# Substitutions in a minibinder against a ChsH2 OB-fold protein

Target, a bacterial ChsH2 C-terminal OB-fold domain-containing protein: MSASGPQSQTSPGGAGVLTAPYTLEYTYRRSTGPLIGRFLAGLQEGRILGVRTRGGEVLVPPPEYAPGTGEALGELVEVAPTGVVTTWAWVREPRSRDPLSHPFAWALVRLDGATSGMLHVVDAGQPEEMSTGMRVRVRWREAREGSIRDIACFEPCEATP

Starting minibinder, 63 residues: GYTIRIEESGPNEYDIEVREGDRTTTYDFVNIDADSSAANMTLAELIKIALALAEAEFYFGDR

Here is the predicted structure of the unmutated complex.
């Protein structure tokens, strides 16, 4: 594994603003196999599946092997289509390949019943409507095909009634 | 596997590049705190999102 250390420098003309180029390179093993296939098929049916580990974690999307231990996984469980935002970043100018064509947030969403966060977009309208811990719900695509895009986006939802 | 690069593209703006072989997917985004603070996205938050994007390349990338 090769990594460049972070660099930090003060921007000219921006007193108190720290800008630094970050280059971080990691090699990741792509998750493939039957569990991800079941997850995608579940999305087509409007269901979100995770996998339970021996330690009691529920991972979404489901990896084939437990992180850290390498335990082969197989106990699929359904999680709720609602959850909380744990981390987010606003996209001001969407690219053509982005899931939405208007501004949105990339977010890690921890669905109710899961211990891990799932990456997707939140359609909050304005960045001021985003906050860590906010509740969101799935907006499903009407015509689903067994892909992550079957979730059209997440949207803010009110606290439990 | 995937290679992830995070590059600052402007004030409070970051490009994340996810690469597998000769295929490349890029994302740009900015972290905007909802209160009046001018805080930049932390390196830890950038790394969490970059790792999630690398894992999601299977789903969002060229698919």
């Amino acid at each position: 594994m090769s990594a460049s250390g972070p660099q930090s420098q003060t921007s000219p003309g921006g007193a108190g603003v720290l800008t630094a180029p970050y280059t971080l390179e990691y090699t990741y093993r792509r998750s493939t196999g039957p569990l991800i296939g079941r997850f995608l098929a579940g999305l087509q049916e409007g269901r979100i599946l995770g996998v339970r580990t021996r330690g009691g974690e529920v991972l979404v999307p489901p990896p084939e092997y437990a992180p850290g231990t390498g335990e082969a996984l197989g106990e699929l469980v359904e999680v709720a289509p609602t959850g909380v935002v744990t981390t987010w970043a606003w996209v001001r100018e969407p690219r053509s390949r982005d899931p939405l064509s208007h501004p949105f947030a990339w977010a890690l969403v921890r669905l109710d019943g899961a211990t891990s966060g799932m990456l997707h977009v939140v359609d909050a309208g304005q960045p001021e409507e985003m906050s860590t811990g906010m509740r969101v719900r799935v907006r499903w695509r009407e015509a689903r095909e067994g892909s992550i895009r079957d979730i059209a986006c997440f949207e803010p939802c009110e606290a439990t009634p | 596997g995937y290679t992830i690069r995070i590059e600052e593209s402007g004030p409070n703006e970051y490009d994340i590049e996810v690469r597998e072989g000769d295929r490349t997917t890029t994302y740009d985004f900015v972290n905007i705190d909802a209160d009046s603070s001018a805080a930049n996205m932390t390196l830890a938050e950038l790394i969490k999102i970059a790792l999630a994007l690398a894992e999601a390349e299977f789903y969002f990338g060229d698919r």

The target site includes a strand running from Tyr22 to Tyr28, another from Thr86 to Val91, and nonpolar side chains such as Phe39, Trp106, Leu119 and Ile148. Arginines 30, 92, 95, 97 and 149 supply positive charge.

All structures and binding effects described here are computed, not measured. Every substitution is made in the binder, on the best design so far, called the template. The first template is the starting sequence, which has no reliably predicted placement on the target.

## 1. Positions 20, 26 and 51

With alanine in place of Glu20 and isoleucine in place of both Thr26 and Leu51, predicted binding strength seems about level with the template's. Ile26, in the binder's third strand, only grazes target Arg95, while Ala20 and Ile51 find no lasting partner. The template stands.

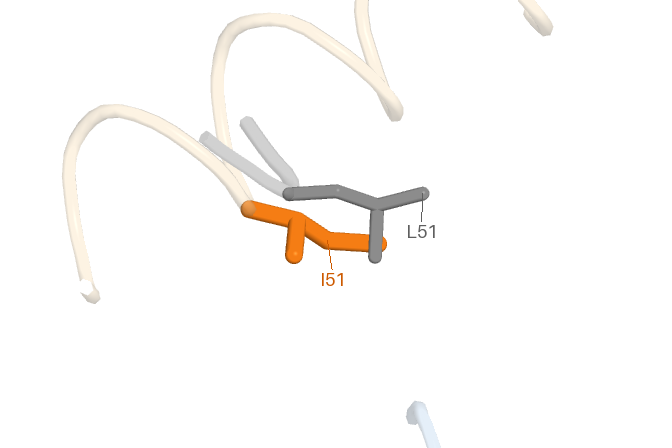
Isoleucine (orange) in place of Leu51 (gray), with the old binder overlaid on the new pose; target residues, blue in the close-ups, are too distant to appear here. Throughout, dashed lines are the polar contacts of just the one model drawn; the description keeps to bonds found in a majority of the models.

## 2. Positions 8, 43 and 52

Histidine in place of Glu8, phenylalanine in place of Leu43 and threonine in place of Ala52 bring poorer predicted binding. The first lies in the binder's opening strand and the others in its helix. Neither design docks reliably, so contacts cannot explain the decline. The variant is dropped.

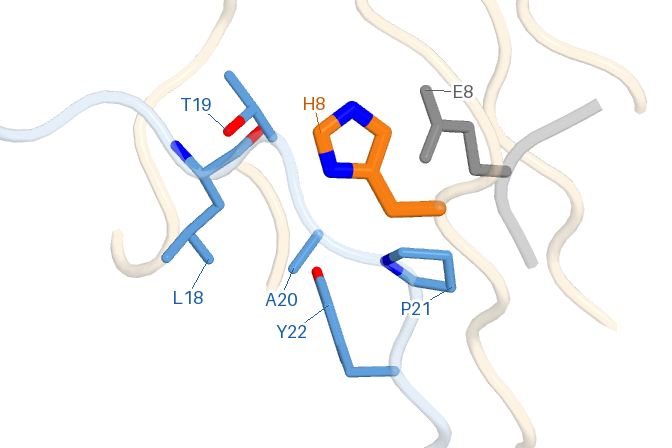
Histidine in place of Glu8, with target residues Leu18 through Tyr22.

## 3. Position 51

With glutamate in place of Leu51, the modelled complex fares much as before. The helix exchanges a hydrophobic side chain for an acid, but the binder's placement remains uncertain, so little can be learned about the position. Leucine stays.

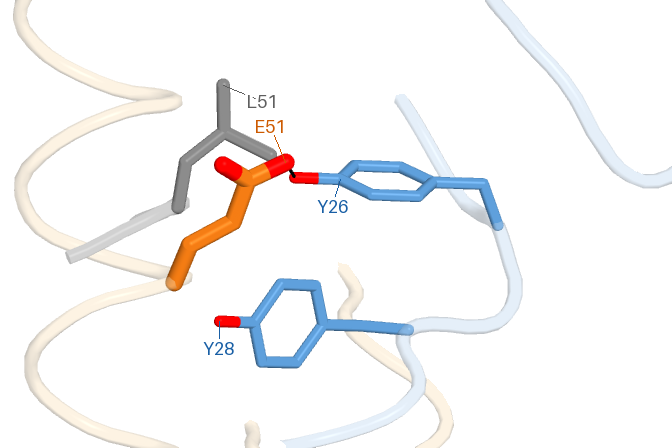
Glutamate in place of Leu51, with target Tyr26 and Tyr28.

## 4. Position 56

What tyrosine in place of Ala56 does to predicted binding is improve it. The binder now takes a defined position, with the new ring reaching from its helix to target Trp106, Leu119, His120 and Ile148. A large aromatic group can cover this mostly nonpolar patch as a methyl group cannot, and probably serves as an anchor. This variant becomes the template.

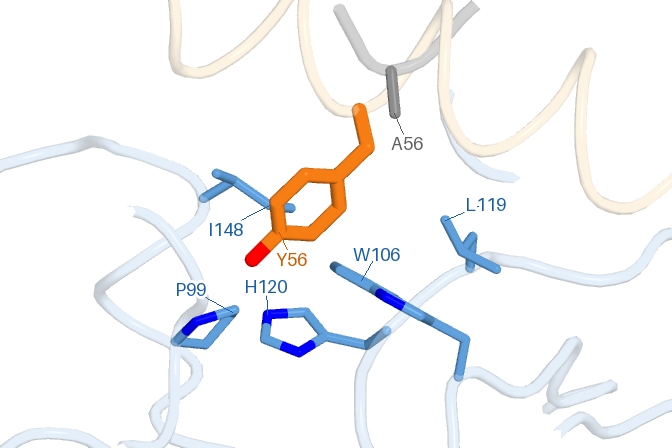
Tyrosine in place of Ala56, with target Pro99, Trp106, Leu119, His120 and Ile148.

## 5. Position 52

With glycine in place of Ala52, computed binding strength is higher than the template's. Alanine rests against target Leu119, whereas glycine hardly reaches it. Elsewhere, binder Ile4 and Glu8 meet target Tyr26 and Tyr22, and binder Arg19 forms a salt bridge with target Glu25. Binder Tyr56 leaves target Leu119, and binder Phe58 leaves target Arg30 and Thr32.

Glycine usually destabilizes a helix, but removing the methyl group may let the binder settle better against the target strand. Gly52 is kept.

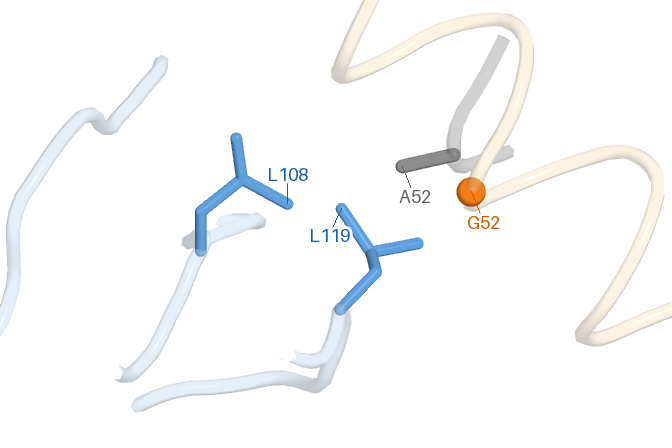
Glycine in place of Ala52, with target Leu108 and Leu119.

## 6. Position 54

The verdict on valine in place of Ala54 is improved predicted binding. Alanine has no consistent partner, while the branched valine extends from the helix to the ring of target Tyr28. Binder Ile32 also gains target Trp88. The added nonpolar contact appears to outweigh the losses, which include binder Phe60 against target Phe39 and a hydrogen bond from binder Tyr56 to target Arg149. Val54 joins the template.

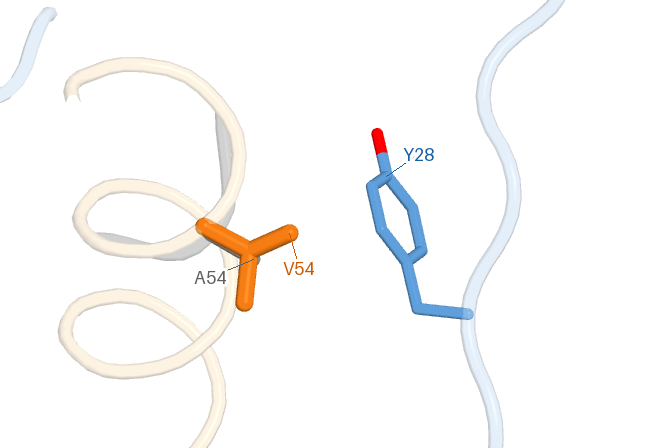
Valine in place of Ala54, with target Tyr28.

## 7. Positions 29 and 61

Owing to isoleucine in place of Phe29 and aspartate in place of Gly61, the modelled complex strengthens. In the third strand, isoleucine preserves phenylalanine's contact with target Ala89. In the tail, where glycine only brushes target Ser147 and Ile148, aspartate forms a salt bridge with target Arg149. Binder Glu57 also pairs with target Arg95, which loses a backbone hydrogen bond with binder Thr26.

Charge complementarity is a plausible cause, though neither substitution is tested alone. Both are carried forward.

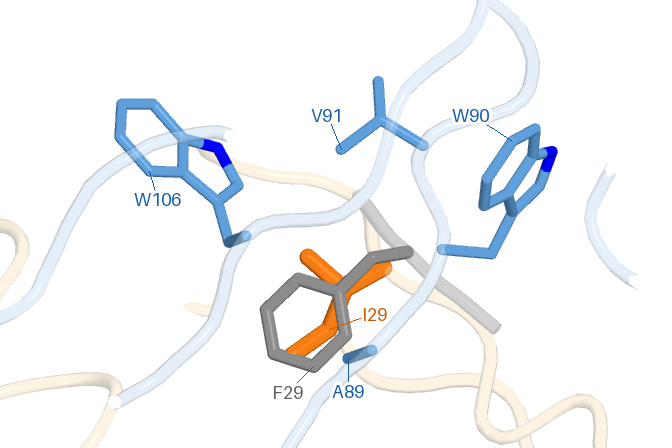
Isoleucine in place of Phe29, with target Ala89, Trp90, Val91 and Trp106.

## 8. Position 32

What proline in place of Ile32 does to predicted binding is essentially nothing. Both loop residues lie against target Trp90 and Pro127, and proline also reaches target Trp88. Either nonpolar shape seems to serve, and the template retains isoleucine.

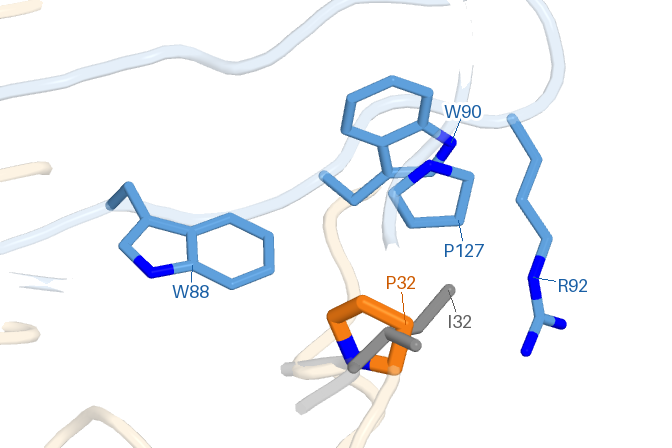
Proline in place of Ile32, with target Trp88, Trp90, Arg92 and Pro127.

## 9. Positions 30, 51 and 59

With tyrosine in place of Val30, lysine in place of Leu51 and valine in place of Tyr59, predicted binding strength rises above the template's. Binder position 30 keeps its backbone hydrogen bond with target Trp90 and its contact with target Arg92. Lys51 still touches target Tyr28 but not target Tyr26. Val59 stays against target Arg30, giving up tyrosine's hydrogen bond to that backbone and exchanging target Thr32 for the more hydrophobic Ile36.

Binder Tyr2 gains target Tyr28, while the salt bridge from binder Glu13 to target Arg92 disappears. These mixed changes point to no single cause, and all three substitutions enter the template.

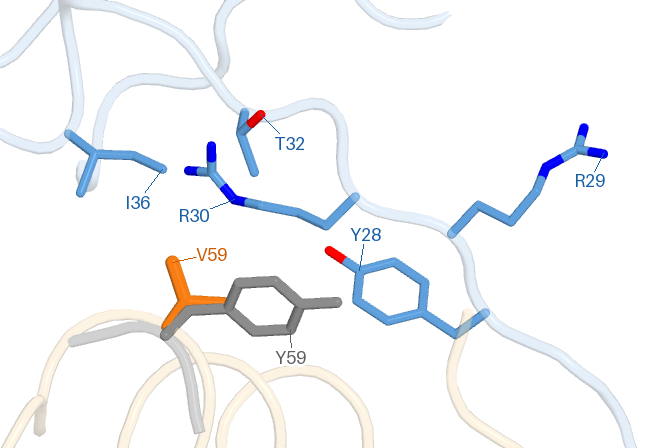
Valine in place of Tyr59, with target Tyr28, Arg30, Thr32 and Ile36.

## 10. Positions 41, 45 and 57

Tryptophan in place of Met41, arginine in place of Glu45 and alanine in place of Glu57 give far poorer predicted binding. Methionine lies across target Thr87 and Ala89, but the bulkier tryptophan finds no stable contact, and Arg45 scarcely reaches target Thr87. Ala57 cannot replace glutamate's salt bridges to target Arg95 and Arg97.

The binder shifts, pulling its Ile32 from target Trp90 and its Ile49 from target Thr87. Poor fit and lost charge pairing may both contribute. The variant is discarded.

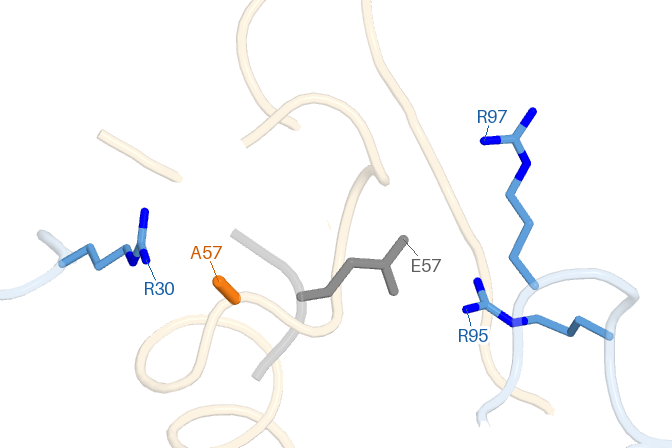
Alanine in place of Glu57, with target Arg30, Arg95 and Arg97.

## 11. Positions 51, 55 and 60

With alanine in place of Lys51, isoleucine in place of Glu55 and valine in place of Phe60, the modelled complex weakens sharply. Ala51 still touches target Tyr28, but Ile55 forfeits glutamate's hydrogen bond to that tyrosine and its salt bridge with target Arg30.

Phenylalanine spans target Ile36, Phe39, Leu40, Pro61 and Ile148. The smaller valine reaches only the last two and loses a backbone hydrogen bond with Ile148. Binder Tyr30 also loses its bond to target Trp90. Positions 55 and 60 are the likelier causes, though their shares are unknown. None of the three is kept.

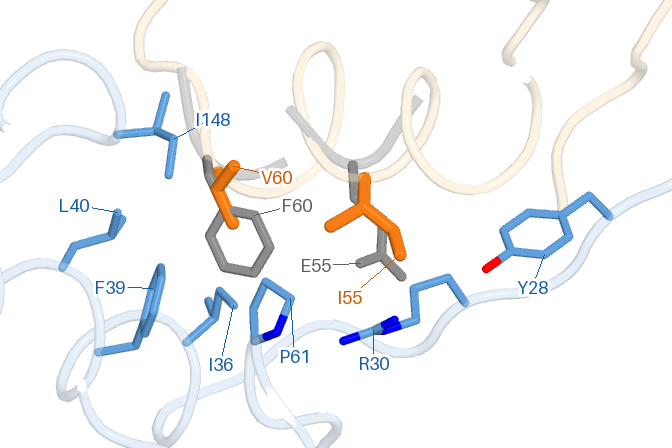
Valine in place of Phe60 and isoleucine in place of Glu55, with target Tyr28, Arg30, Ile36, Phe39, Leu40, Pro61 and Ile148.

## 12. Position 33

Asparagine in place of Asp33 does next to nothing to predicted binding. Neither loop residue holds a contact with the target, so the charge presumably matters little. Aspartate remains.

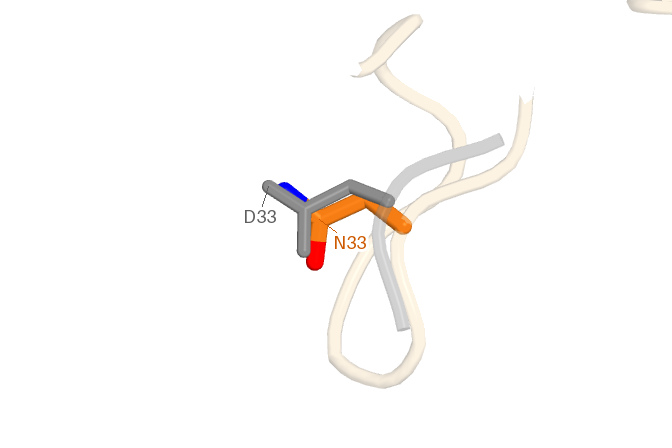
Asparagine in place of Asp33, with no target residue near enough to show.

## 13. Positions 2, 4 and 57

With lysine in place of Tyr2, valine in place of Ile4 and lysine in place of Glu57, computed binding strength falls far below the template's. Binder positions 2 and 4 keep their backbone hydrogen bonds to target Tyr28 and Tyr26, although the shorter Val4 no longer reaches the Tyr28 ring.

Lys57 pairs with target Asp98 instead of Arg95 and Arg97. A positive charge probably suits this arginine-rich loop poorly, but weaker packing along the strand may share the blame. The template is unchanged.

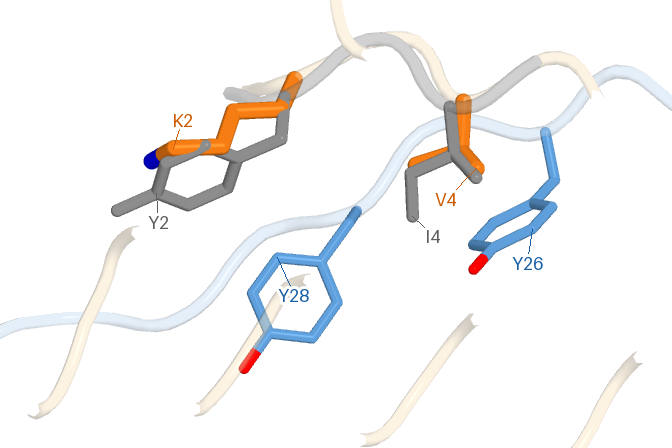
Valine in place of Ile4 and lysine in place of Tyr2, with target Tyr26 and Tyr28.

## 14. Position 45

The verdict on aspartate in place of Glu45 is predicted binding largely unaffected. The shorter acid still touches target Thr87, which suggests that length is not critical here. Binder Glu55 loses its packing against target Tyr28 at no evident cost. Glu45 stays.

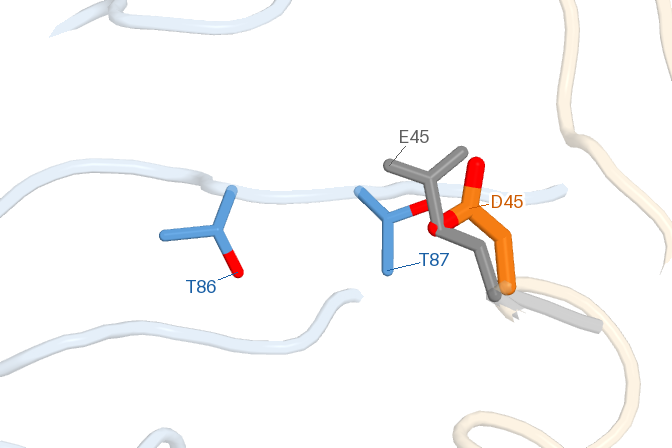
Aspartate in place of Glu45, with target Thr86 and Thr87.

## 15. Position 63

With lysine in place of Arg63, the modelled complex holds about as before. This terminal residue keeps its positive charge and has no persistent target partner in either form. The substitution is not adopted.

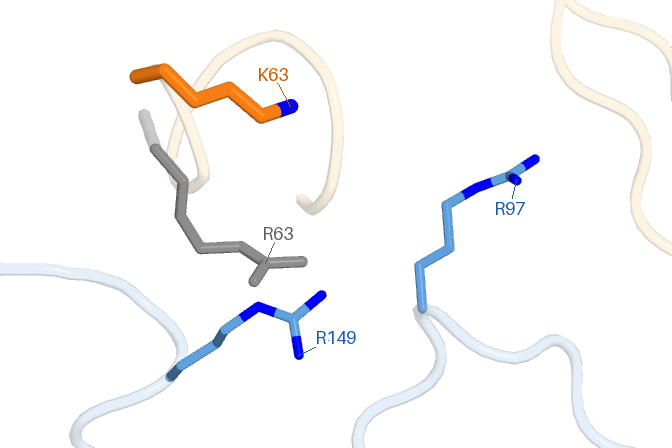
Lysine in place of Arg63, with target Arg97 and Arg149.

## 16. Position 56

What glutamate in place of Tyr56 does to predicted binding is greatly reduce it. The template's ring sits among target Pro99, Trp106, His120 and Ile148. Glutamate keeps only Ile148, moving toward target Pro61, Met118 and Leu119 and hydrogen bonding to the Leu119 backbone. The whole binder shifts, and its Ile4, Tyr27 and Ile49 lose target Tyr28, Arg95 and Thr87, respectively.

One hydrogen bond probably cannot repay the loss of aromatic packing and the cost of placing a charge in nonpolar surroundings. Tyrosine is retained.

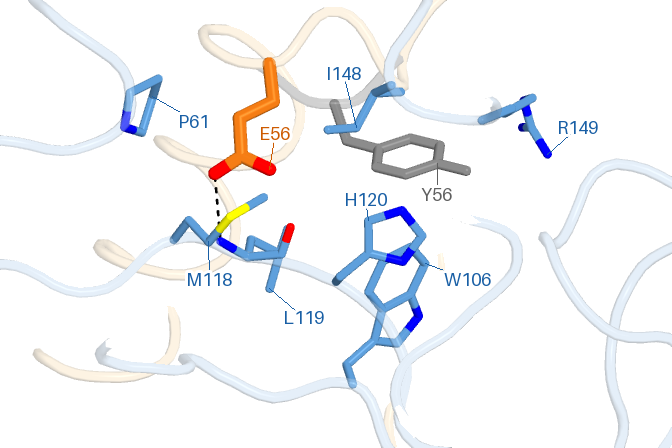
Glutamate in place of Tyr56, with target Pro61, Trp106, Met118, Leu119, His120 and Ile148.

## 17. Position 40

With lysine in place of Asn40, predicted binding strength seems level with the template's. Asparagine, in a binder loop, touches target Trp88 and hydrogen bonds to its backbone. Lysine does neither, so these interactions appear dispensable, perhaps because water can satisfy an exposed backbone group equally well. The template keeps Asn40.

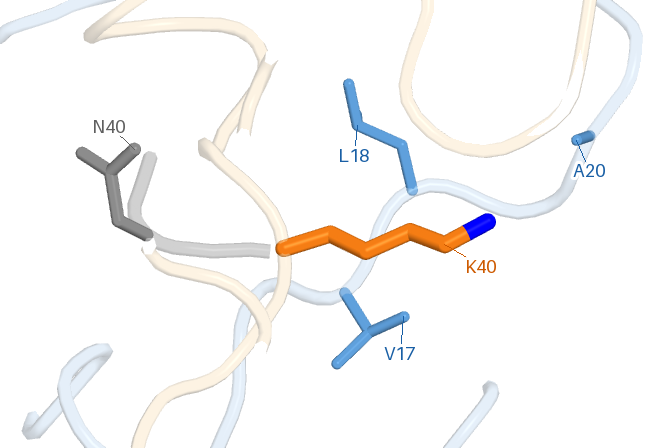
Lysine in place of Asn40, with the old binder overlaid on the new pose and target Val17, Leu18 and Ala20 shown.

## 18. Positions 27, 45 and 61

Glutamate in place of Tyr27, glutamine in place of Glu45 and leucine in place of Asp61 yield poorer predicted binding. Glu27 loses tyrosine's contact with target Arg95, so an acid near an arginine does not guarantee a pairing. Gln45 still meets target Thr87. Leu61 stays against target Ile148 and Arg149 but cannot form aspartate's salt bridge.

Binder Ile29 also leaves target Ala89, and binder Tyr30 loses its backbone bond to target Trp90. Either the loosened strand or the missing salt bridge could account for the decline. The variant is set aside.

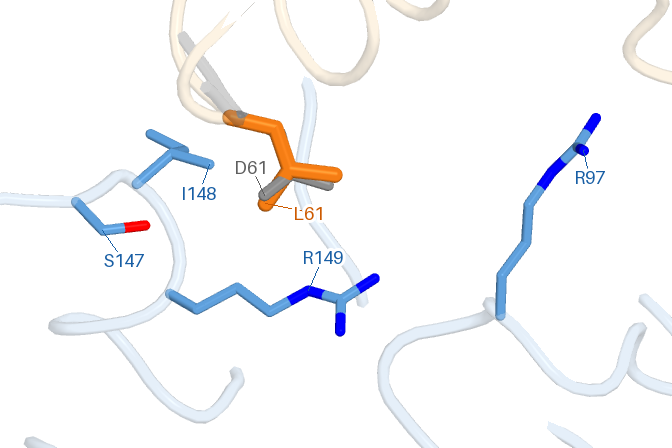
Leucine in place of Asp61, with target Arg97, Ser147, Ile148 and Arg149.

## The final design and what the target favors

The best design is variant 9, which carries Ile29, Tyr30, Lys51, Gly52, Val54, Tyr56, Val59 and Asp61. Its predicted binding is far better than the starting design's, and its interface is modelled with confidence.

Final sequence: GYTIRIEESGPNEYDIEVREGDRTTTYDIYNIDADSSAANMTLAELIKIAKGLVEYEFVFDDR

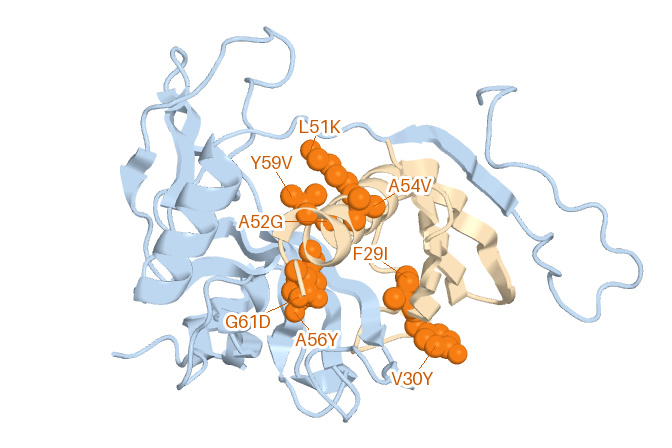
The final complex, with the target in pale blue, the binder in pale orange and side chains that differ from the start as orange spheres.

The predictions favor a binder that pairs with two target strands and sets a helix against the nonpolar surface. Binder residues 2, 4, 6 and 8 form backbone hydrogen bonds with target Tyr28, Tyr26, Leu24 and Tyr22, and binder residue 30 does so with target Trp90.

On the helix, the clearest preference is an aromatic ring at position 56, against target Trp106 and Ile148. Single substitutions also support glycine at 52 and valine at 54, the latter against target Tyr28. Grouped substitutions suggest, less firmly, a large hydrophobe at binder position 60 and acids at 55, 57 and 61, facing target Arg30, Arg95 with Arg97, and Arg149, respectively. Binder positions 32, 33, 40, 45 and 63 tolerate the single changes tried.

The predictions argue most directly against an acid or a very small side chain at 56. They also caution against shrinking Phe60, neutralizing or reversing the acids that face the target's arginines, and disturbing the strand pairing at target Trp90.